A phenylalanine sits in a loop of this target, an mRNA interferase from the Patescibacteria group, with a charged arginine for a neighbor. Our binder is a nanobody, and a script edits it one mutant at a time, always from the best design so far, the parent. All structures and outcomes here are computed, and none comes from a binding measurement.

Target: MKPGDIWIVHIPELGTHEQSGVRPAVIVASVTKTIVTIIPCTSNKAALRFPFTLSITPTEKNGLTSTSIALIFHIRAIDTSLLKKKAGELSKKDFASIKKEARKLIG

Starting nanobody: QVQLQESGGGLVQAGGSLRLSCAASGSNFSGALMGWYRQAPGKQREFVAISARLLRRYAGSVKGRFTISRDNAKNTVYLQMNSLEPEDTAVYYCNVFTMSGDYWGQGTQVTVSA

This is the structural model for those sequences.
Amino acid sequence: MKPGDIWIVHIPELGTHEQSGVRPAVIVASVTKTIVTIIPCTSNKAALRFPFTLSITPTEKNGLTSTSIALIFHIRAIDTSLLKKKAGELSKKDFASIKKEARKLIG
Amino acid sequence: QVQLQESGGGLVQAGGSLRLSCAASGSNFSGALMGWYRQAPGKQREFVAISARLLRRYAGSVKGRFTISRDNAKNTVYLQMNSLEPEDTAVYYCNVFTMSGDYWGQGTQVTVSA
Repeated sequence: MKPGDIWIVHIPELGTHEQSGVRPAVIVASVTKTIVTIIPCTSNKAALRFPFTLSITPTEKNGLTSTSIALIFHIRAIDTSLLKKKAGELSKKDFASIKKEARKLIG
Repeated sequence: QVQLQESGGGLVQAGGSLRLSCAASGSNFSGALMGWYRQAPGKQREFVAISARLLRRYAGSVKGRFTISRDNAKNTVYLQMNSLEPEDTAVYYCNVFTMSGDYWGQGTQVTVSA
């Protein structure tokens, strides 16, 4: 698991009346062997109206099945036990765009 | 099911102030973005302000004049609007966005007279 990978993750706080908080996430950085920084994604295209969001188009390499919106404002550290399955890898261009937008959160 | 109740709109003279409130009810607010949008007659709905846990953002046209705030205990978001201008006249809509839903209020009219 490395920066730019796409993993399926379980984020329980997102699974209210939905049956699960299972969703794709972009791996941003490995902090320790058990802690990783991620950006979760949603298929809800209405998210694009918010700042700190980017659309990711599916490719064979990234493993996404539909257009996914990276919710960069939800960047967070999680335990690696919440990583369920590797879906694929972002292109260098897509990952660079995500990192550029994420840097804006820091100011 | 999410229900949103806006209040605080009205008629005010240019230079005046109003405070809008939006109370949200329901069970799906963890991690929610709460915010305000507006729609002037004949125009598309436009972004005004959003609040998330430690993030606040404003449209350029209202920055420095409007302040969004949030009371998580009451599930309520506020918009303090100062130095109002006639161009701020619009219906103001509360919005709550969650990972699973996108909810809008009915809107409250704000009219700023010259």

Numbering runs sequentially along each chain, not by an antibody scheme. At the start, the binder's Leu33, Ile50 and Phe97 surround that phenylalanine, the target's Phe50. The target's Arg49 meets the binder's Tyr37, Asn95 and Asp102.

## Mutant 1

Problem: What happens with A52L in CDR2 and S100D in CDR3?

Solution: The pair is predicted to be helpful. Ala52 had no steady contact, whereas Leu52 rests on the target's Phe73. Ser100 only grazed the target's Thr16, but Asp100 hydrogen-bonds to Thr16 and Ser20 and forms a salt bridge with Arg23. Either the added nonpolar contact or the charge pairing could explain the gain. This mutant becomes the parent.

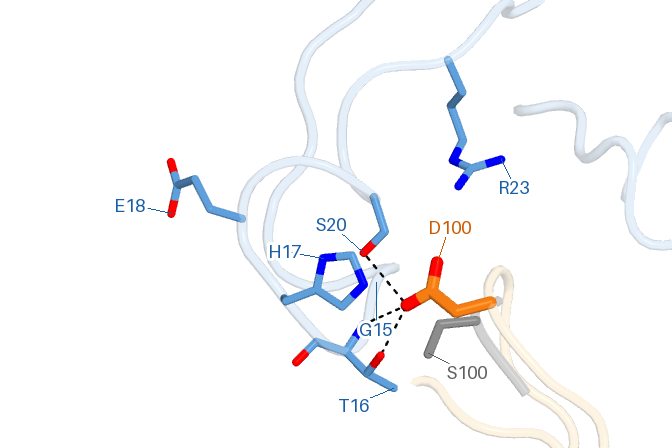
S100D with the target's Thr16, Ser20 and Arg23, showing the old side chain in gray, the new one in orange and target residues in blue. The close-ups each come from a single predicted structure, whose polar contacts are dashed; the text follows the consensus of the predictions, so the two can differ.

## Mutant 2

Problem: How does CDR3 take N95T and D100Q?

Solution: Together they are predicted to be very harmful, and no reliable pose emerges. Threonine may be too short to replace Asn95's hydrogen bond to the target's Arg49, and neutral glutamine cannot keep the salt bridge to Arg23. We cannot apportion the blame.

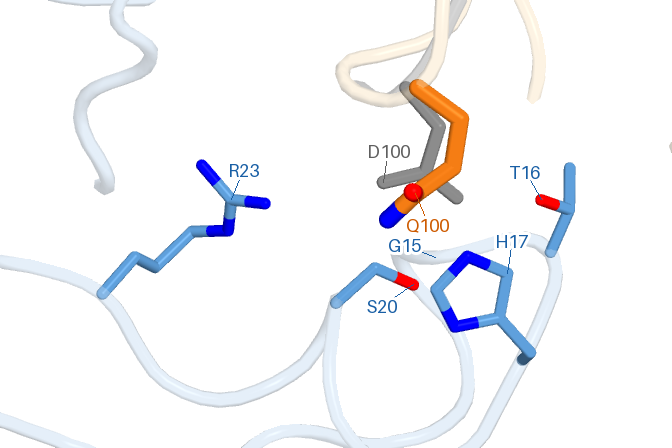
D100Q laid onto the parent's pose, near the target's Thr16, Ser20 and Arg23.

## Mutant 3

Problem: What does L55G do in CDR2?

Solution: It is predicted to be harmless, though no improvement, so the parent stays. Leu55 lay against the target's Phe52, and glycine gives that up. The contact appears dispensable.

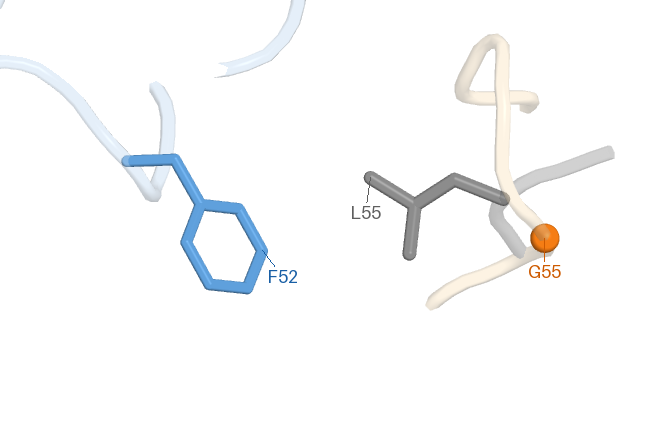
L55G beside the target's Phe52.

## Mutant 4

Problem: What about I50T in CDR2 with N95V and M99F in CDR3?

Solution: The prediction is very harmful, with no dependable pose. Threonine brings a hydroxyl to where Ile50 touched the target's Phe50 and Pro51. Valine cannot hydrogen-bond to the target's Arg49, and a rigid ring replaces flexible Met99 against its Pro40 and Leu71. Any of these could be responsible.

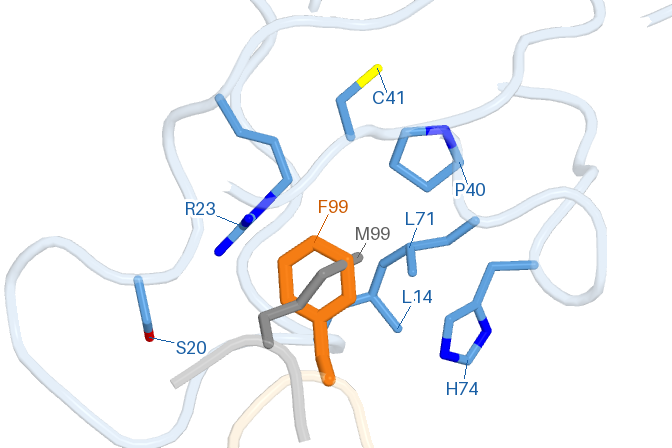
M99F among the target's Arg23, Pro40, Leu71 and His74.

## Mutant 5

Problem: How does D102N, in CDR3, fare?

Solution: This edit is predicted to be very harmful. Asp102 touched the target's Ala46 and formed a salt bridge with Arg49, and the mutant cannot be placed with confidence. Asparagine is nearly the same size but neutral, so the charge is probably what matters.

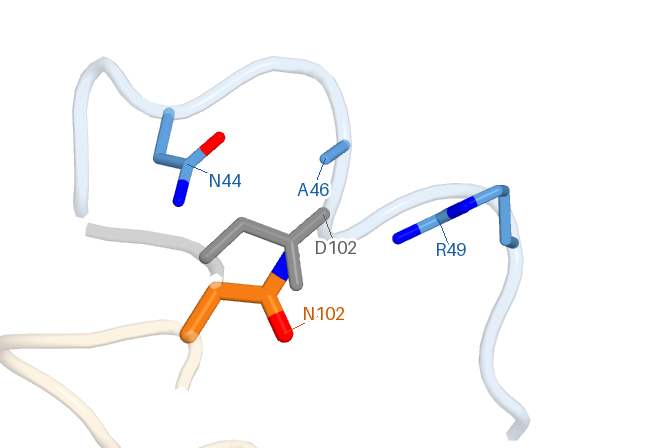
D102N near the target's Asn44, Ala46 and Arg49.

## Mutant 6

Problem: What follows from R53Y in CDR2?

Solution: It is predicted to be harmful, and the pose becomes uncertain. The binder's Arg53 sat near the target's Arg76, so removing a positive charge might have eased repulsion. The contacts do not explain the loss.

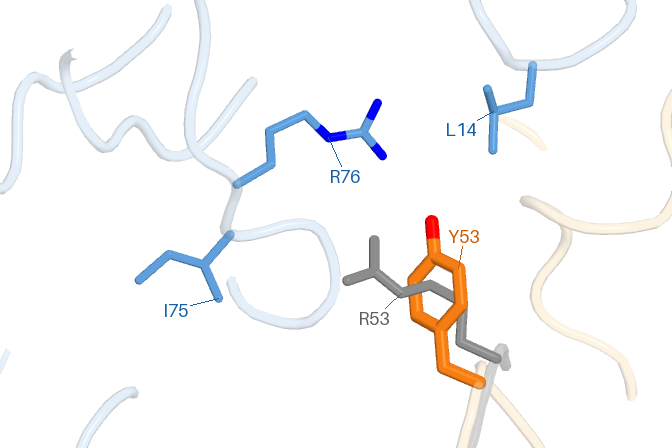
R53Y near the target's Ile75 and Arg76.

## Mutant 7

Problem: What if I50E in CDR2 joins F97Y and D100K in CDR3?

Solution: The trio is predicted to be very harmful, leaving no trustworthy pose. Glutamate puts a charge by the target's nonpolar Phe50 and Pro51, tyrosine adds a hydroxyl near Ala47, and lysine brings a like charge to Arg23. Each is a plausible cause.

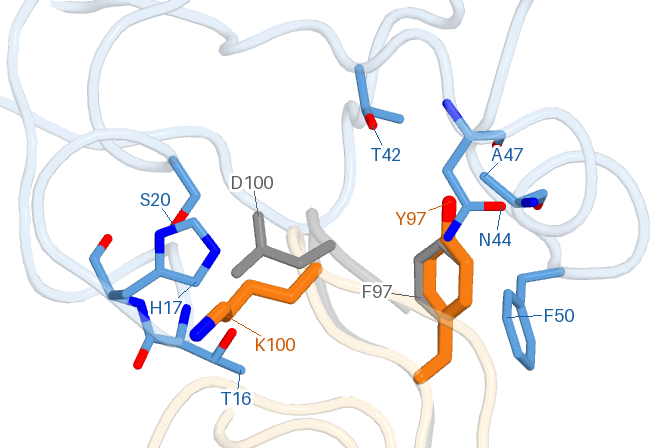
F97Y and D100K laid onto the parent's pose, with the target's Thr16, Ser20, Ala47 and Phe50.

## Mutant 8

Problem: What does L33V change in CDR1?

Solution: The edit is predicted to be very helpful. Valine touches the target's Phe50 and Phe73 just as leucine did, and the differences appear elsewhere. The binder's Leu52 reaches the target's Phe50, and Arg53 meets His74 and hydrogen-bonds to the backbone of Ile75, though Met99 leaves His74. The shorter side chain may let CDR2 settle closer. This is the new parent.

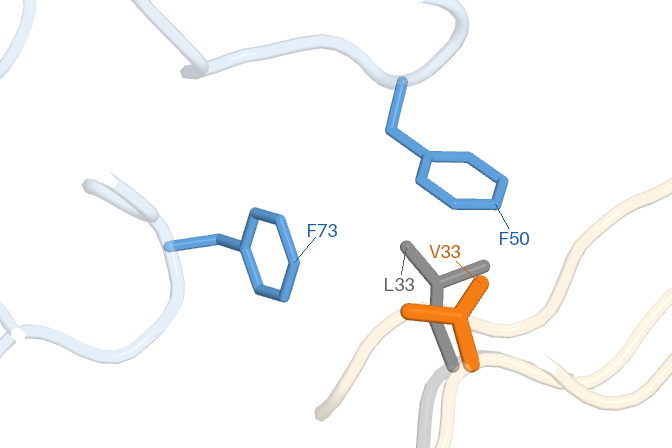
L33V against the target's Phe50 and Phe73.

## Mutant 9

Problem: How do G31D in CDR1 and M99W and G101D in CDR3 work out?

Solution: They are predicted to be helpful as a group, and all are carried forward. Trp99 keeps methionine's contacts with the target's Arg23, Pro40 and Leu71, trades Leu14 for Ile11, His74 and Arg76, and hydrogen-bonds through its backbone to Thr42. Asp31 retains glycine's backbone bond to the target's His74 and now leans on it, despite a like charge nearby at Glu13. Asp101, like glycine, only brushes the target's Asn44. The broad tryptophan ring is a tempting explanation, but it is not tested alone.

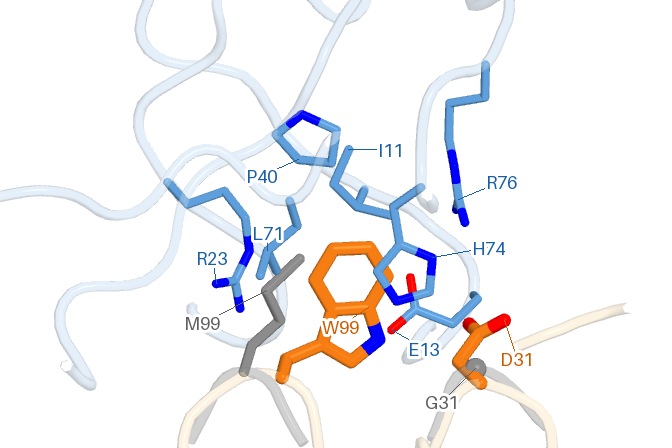
M99W and G31D with the target's Ile11, Glu13, Arg23, Pro40, Leu71, His74 and Arg76.

## Mutant 10

Problem: What comes of L52Y in CDR2 with N95M and W99Y in CDR3?

Solution: This combination is predicted to be very harmful. Tyr52 leaves the target's Pro51 and hydrogen-bonds to His74 and the Phe73 backbone, while the binder's Asp31 loses His74. Met95 trades the bond to the target's Arg49 for contact with Phe50. Tyr99 bonds to the target's Glu13 and Arg76 but gives up Ile11 and Leu71. The new hydrogen bonds apparently do not repay the losses.

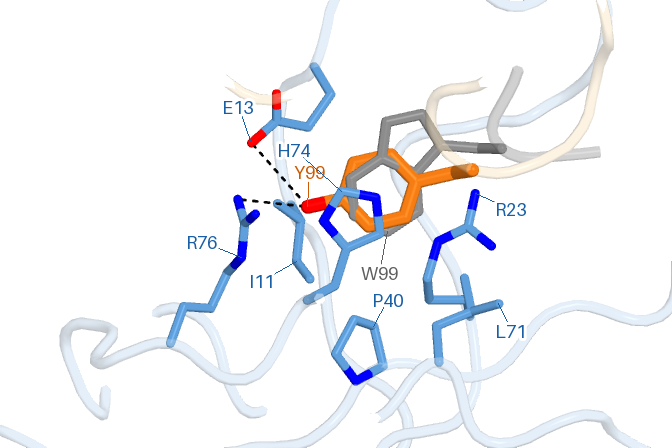
W99Y with the target's Ile11, Glu13, Leu71 and Arg76.

## Mutant 11

Problem: How about V33F, R53F and N95E, one in each CDR?

Solution: A harmful result is predicted. Phe33 adds the target's Pro51 to valine's contacts, but the binder's Ile50 and Leu52 lose it, which suggests crowding. Phe53 gives up arginine's hold on the target's His74 and only skims Phe73. Glu95 turns the hydrogen bond with the target's Arg49 into a salt bridge, whose worth the other edits obscure.

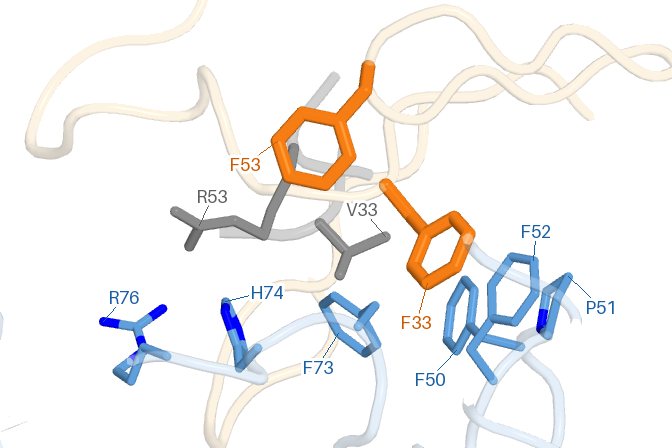
V33F and R53F with the target's Phe50, Pro51, Phe73 and His74.

## Mutant 12

Problem: What is the effect of N28D in CDR1?

Solution: It is predicted to be neutral, and the parent stays. Asn28 had no lasting contact, and aspartate scarcely reaches the target's Glu13. The position seems peripheral.

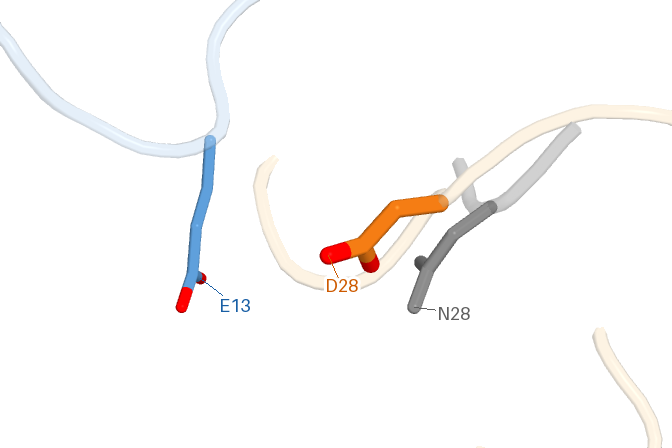
N28D near the target's Glu13.

## Mutant 13

Problem: And N28D together with R56I in CDR2?

Solution: The two are predicted to be harmless but bring no gain, so neither is kept. Neither position holds a steady target contact before or after, which probably explains the indifference.

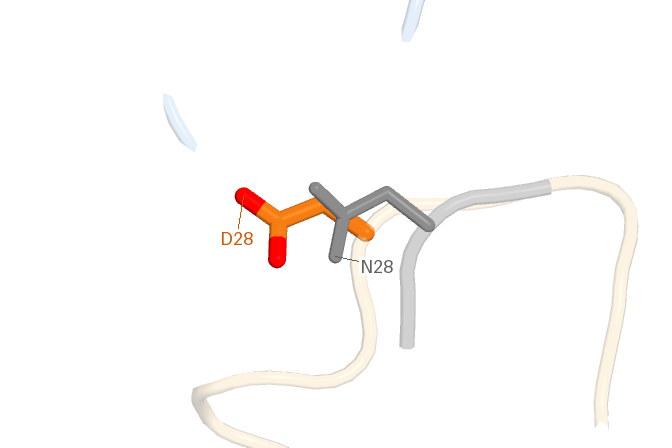
N28D, with no target residue close enough to draw.

## Mutant 14

Problem: What does F97I do in CDR3?

Solution: It is predicted to be very harmful, and no convincing pose remains. Phe97 lay against the target's Asn44, Ala46, Ala47 and Phe50. Isoleucine is also hydrophobic, but its smaller, branched shape probably cannot cover the same surface.

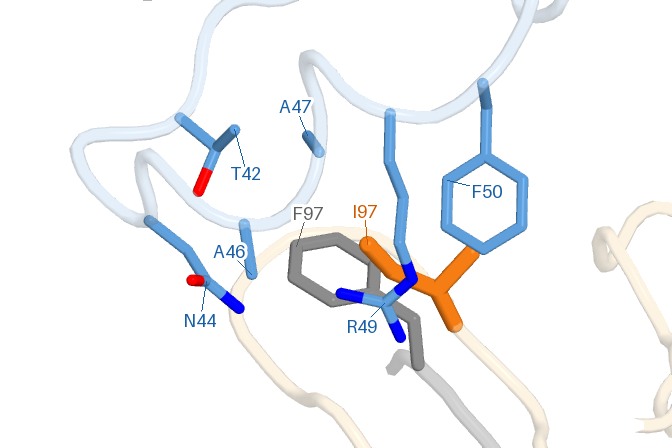
F97I among the target's Asn44, Ala46, Ala47 and Phe50.

## Mutant 15

Problem: How does F97L compare with the parent?

Solution: Leucine, too, is predicted to be very harmful and gives no reliable pose. Moving the branch point does not help, which suggests that this patch of the target wants a flat aromatic ring.

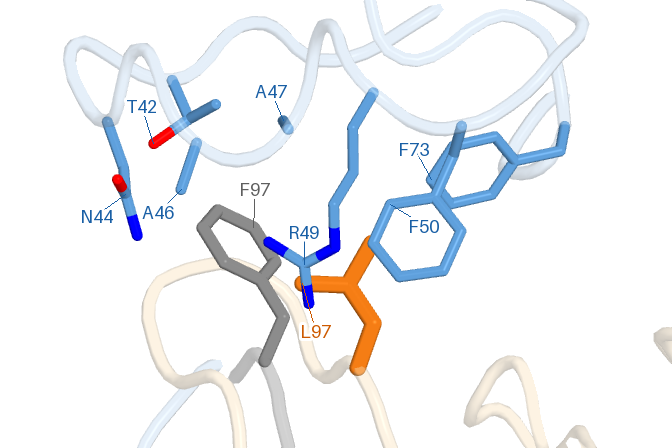
F97L among the target's Asn44, Ala46, Ala47 and Phe50.

## Mutant 16

Problem: What does L52Y do by itself?

Solution: Alone, it is predicted to be very harmful. Tyrosine again leaves the target's Pro51 and bonds to His74 and the Phe73 backbone. Meanwhile the binder's Asp31 loses His74 and Arg53 loses Phe73, so the larger ring seems to displace its neighbors. This edit could account for mutant 10 on its own.

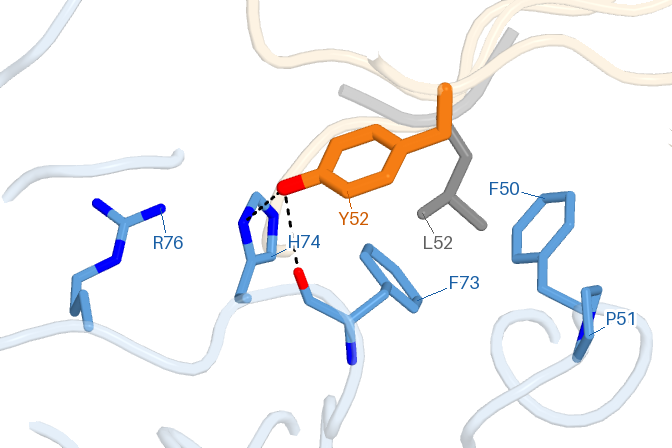
L52Y with the target's Pro51, Phe73 and His74.

## Mutant 17

Problem: What happens with F97Y alone?

Solution: Tyrosine is predicted to be harmful, though less so than isoleucine or leucine. The ring keeps the target's Ala47 and Phe50 but loses Asn44 and Ala46, and the binder's Asp31 drops its backbone bond to His74. The site seems to want a ring, with little room for a hydroxyl.

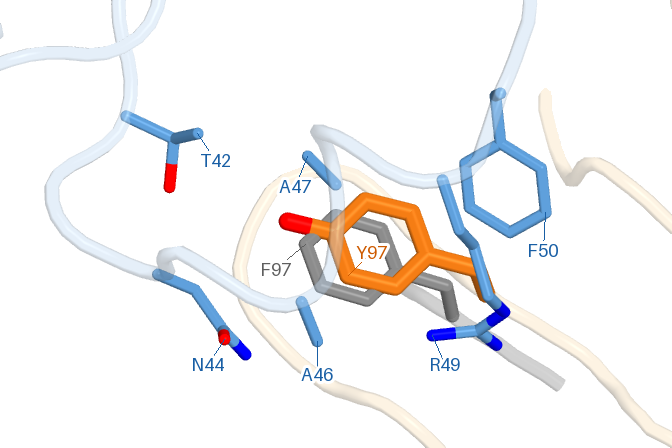
F97Y among the target's Asn44, Ala46, Ala47 and Phe50.

## Mutant 18

Problem: How does CDR2 take I50F?

Solution: This edit is predicted to be harmful. The new ring keeps isoleucine's contact with the target's Pro51 and adds the target's Phe50. However, the binder's Asp31 loses His74 and Arg53 loses Phe73. Extra bulk here probably nudges the neighboring loops out of place.

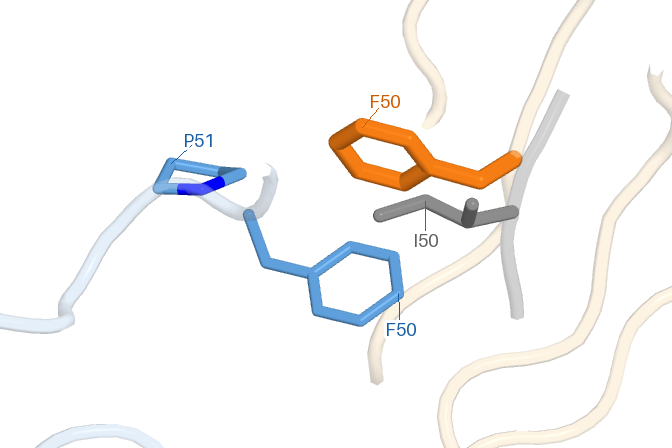
I50F against the target's Phe50 and Pro51.

## What this target wants

The best design is mutant 9, carrying G31D, L33V, A52L, M99W, S100D and G101D. It is predicted to be far better than the start, with moderate confidence in the modelled interface.

Final nanobody: QVQLQESGGGLVQAGGSLRLSCAASGSNFSDAVMGWYRQAPGKQREFVAISLRLLRRYAGSVKGRFTISRDNAKNTVYLQMNSLEPEDTAVYYCNVFTWDDDYWGQGTQVTVSA

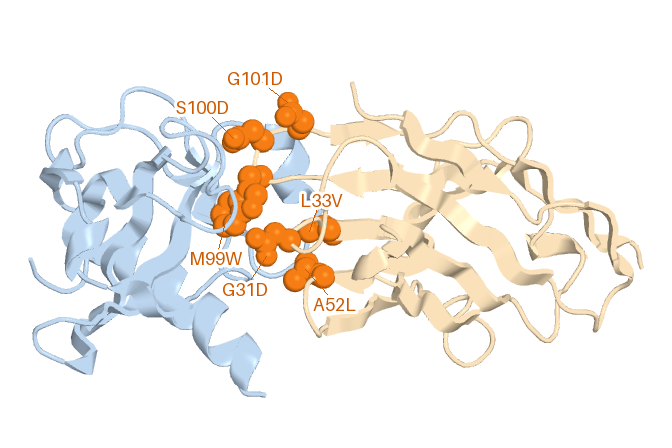
The final complex, with the target in pale blue, the binder in pale orange and side chains that differ from the start as orange spheres.

The predictions favor compact nonpolar side chains around the target's Phe50, Pro51 and Phe73: valine at binder position 33, isoleucine at 50 and leucine at 52. In CDR3 they favor phenylalanine at 97 and a negative charge at 102, facing the target's Arg49. Arginine at 53, beside the target's His74, is also preferred.

The binder's Trp99, spread across the target's Pro40 and Leu71, and Asp100, paired with Arg23, belong to favored combinations, though neither is tested alone. Asn95 is replaced only in combinations, all of which fare worse. Binder positions 28, 55 and 56 appear tolerant.

The predictions argue against neutralizing Asp102, swapping Phe97 for an aliphatic residue or tyrosine, and putting aromatic rings at binder positions 50, 52 or 53. A side chain that gains contacts of its own can still be costly when its neighbors lose theirs at the target's Phe73 and His74.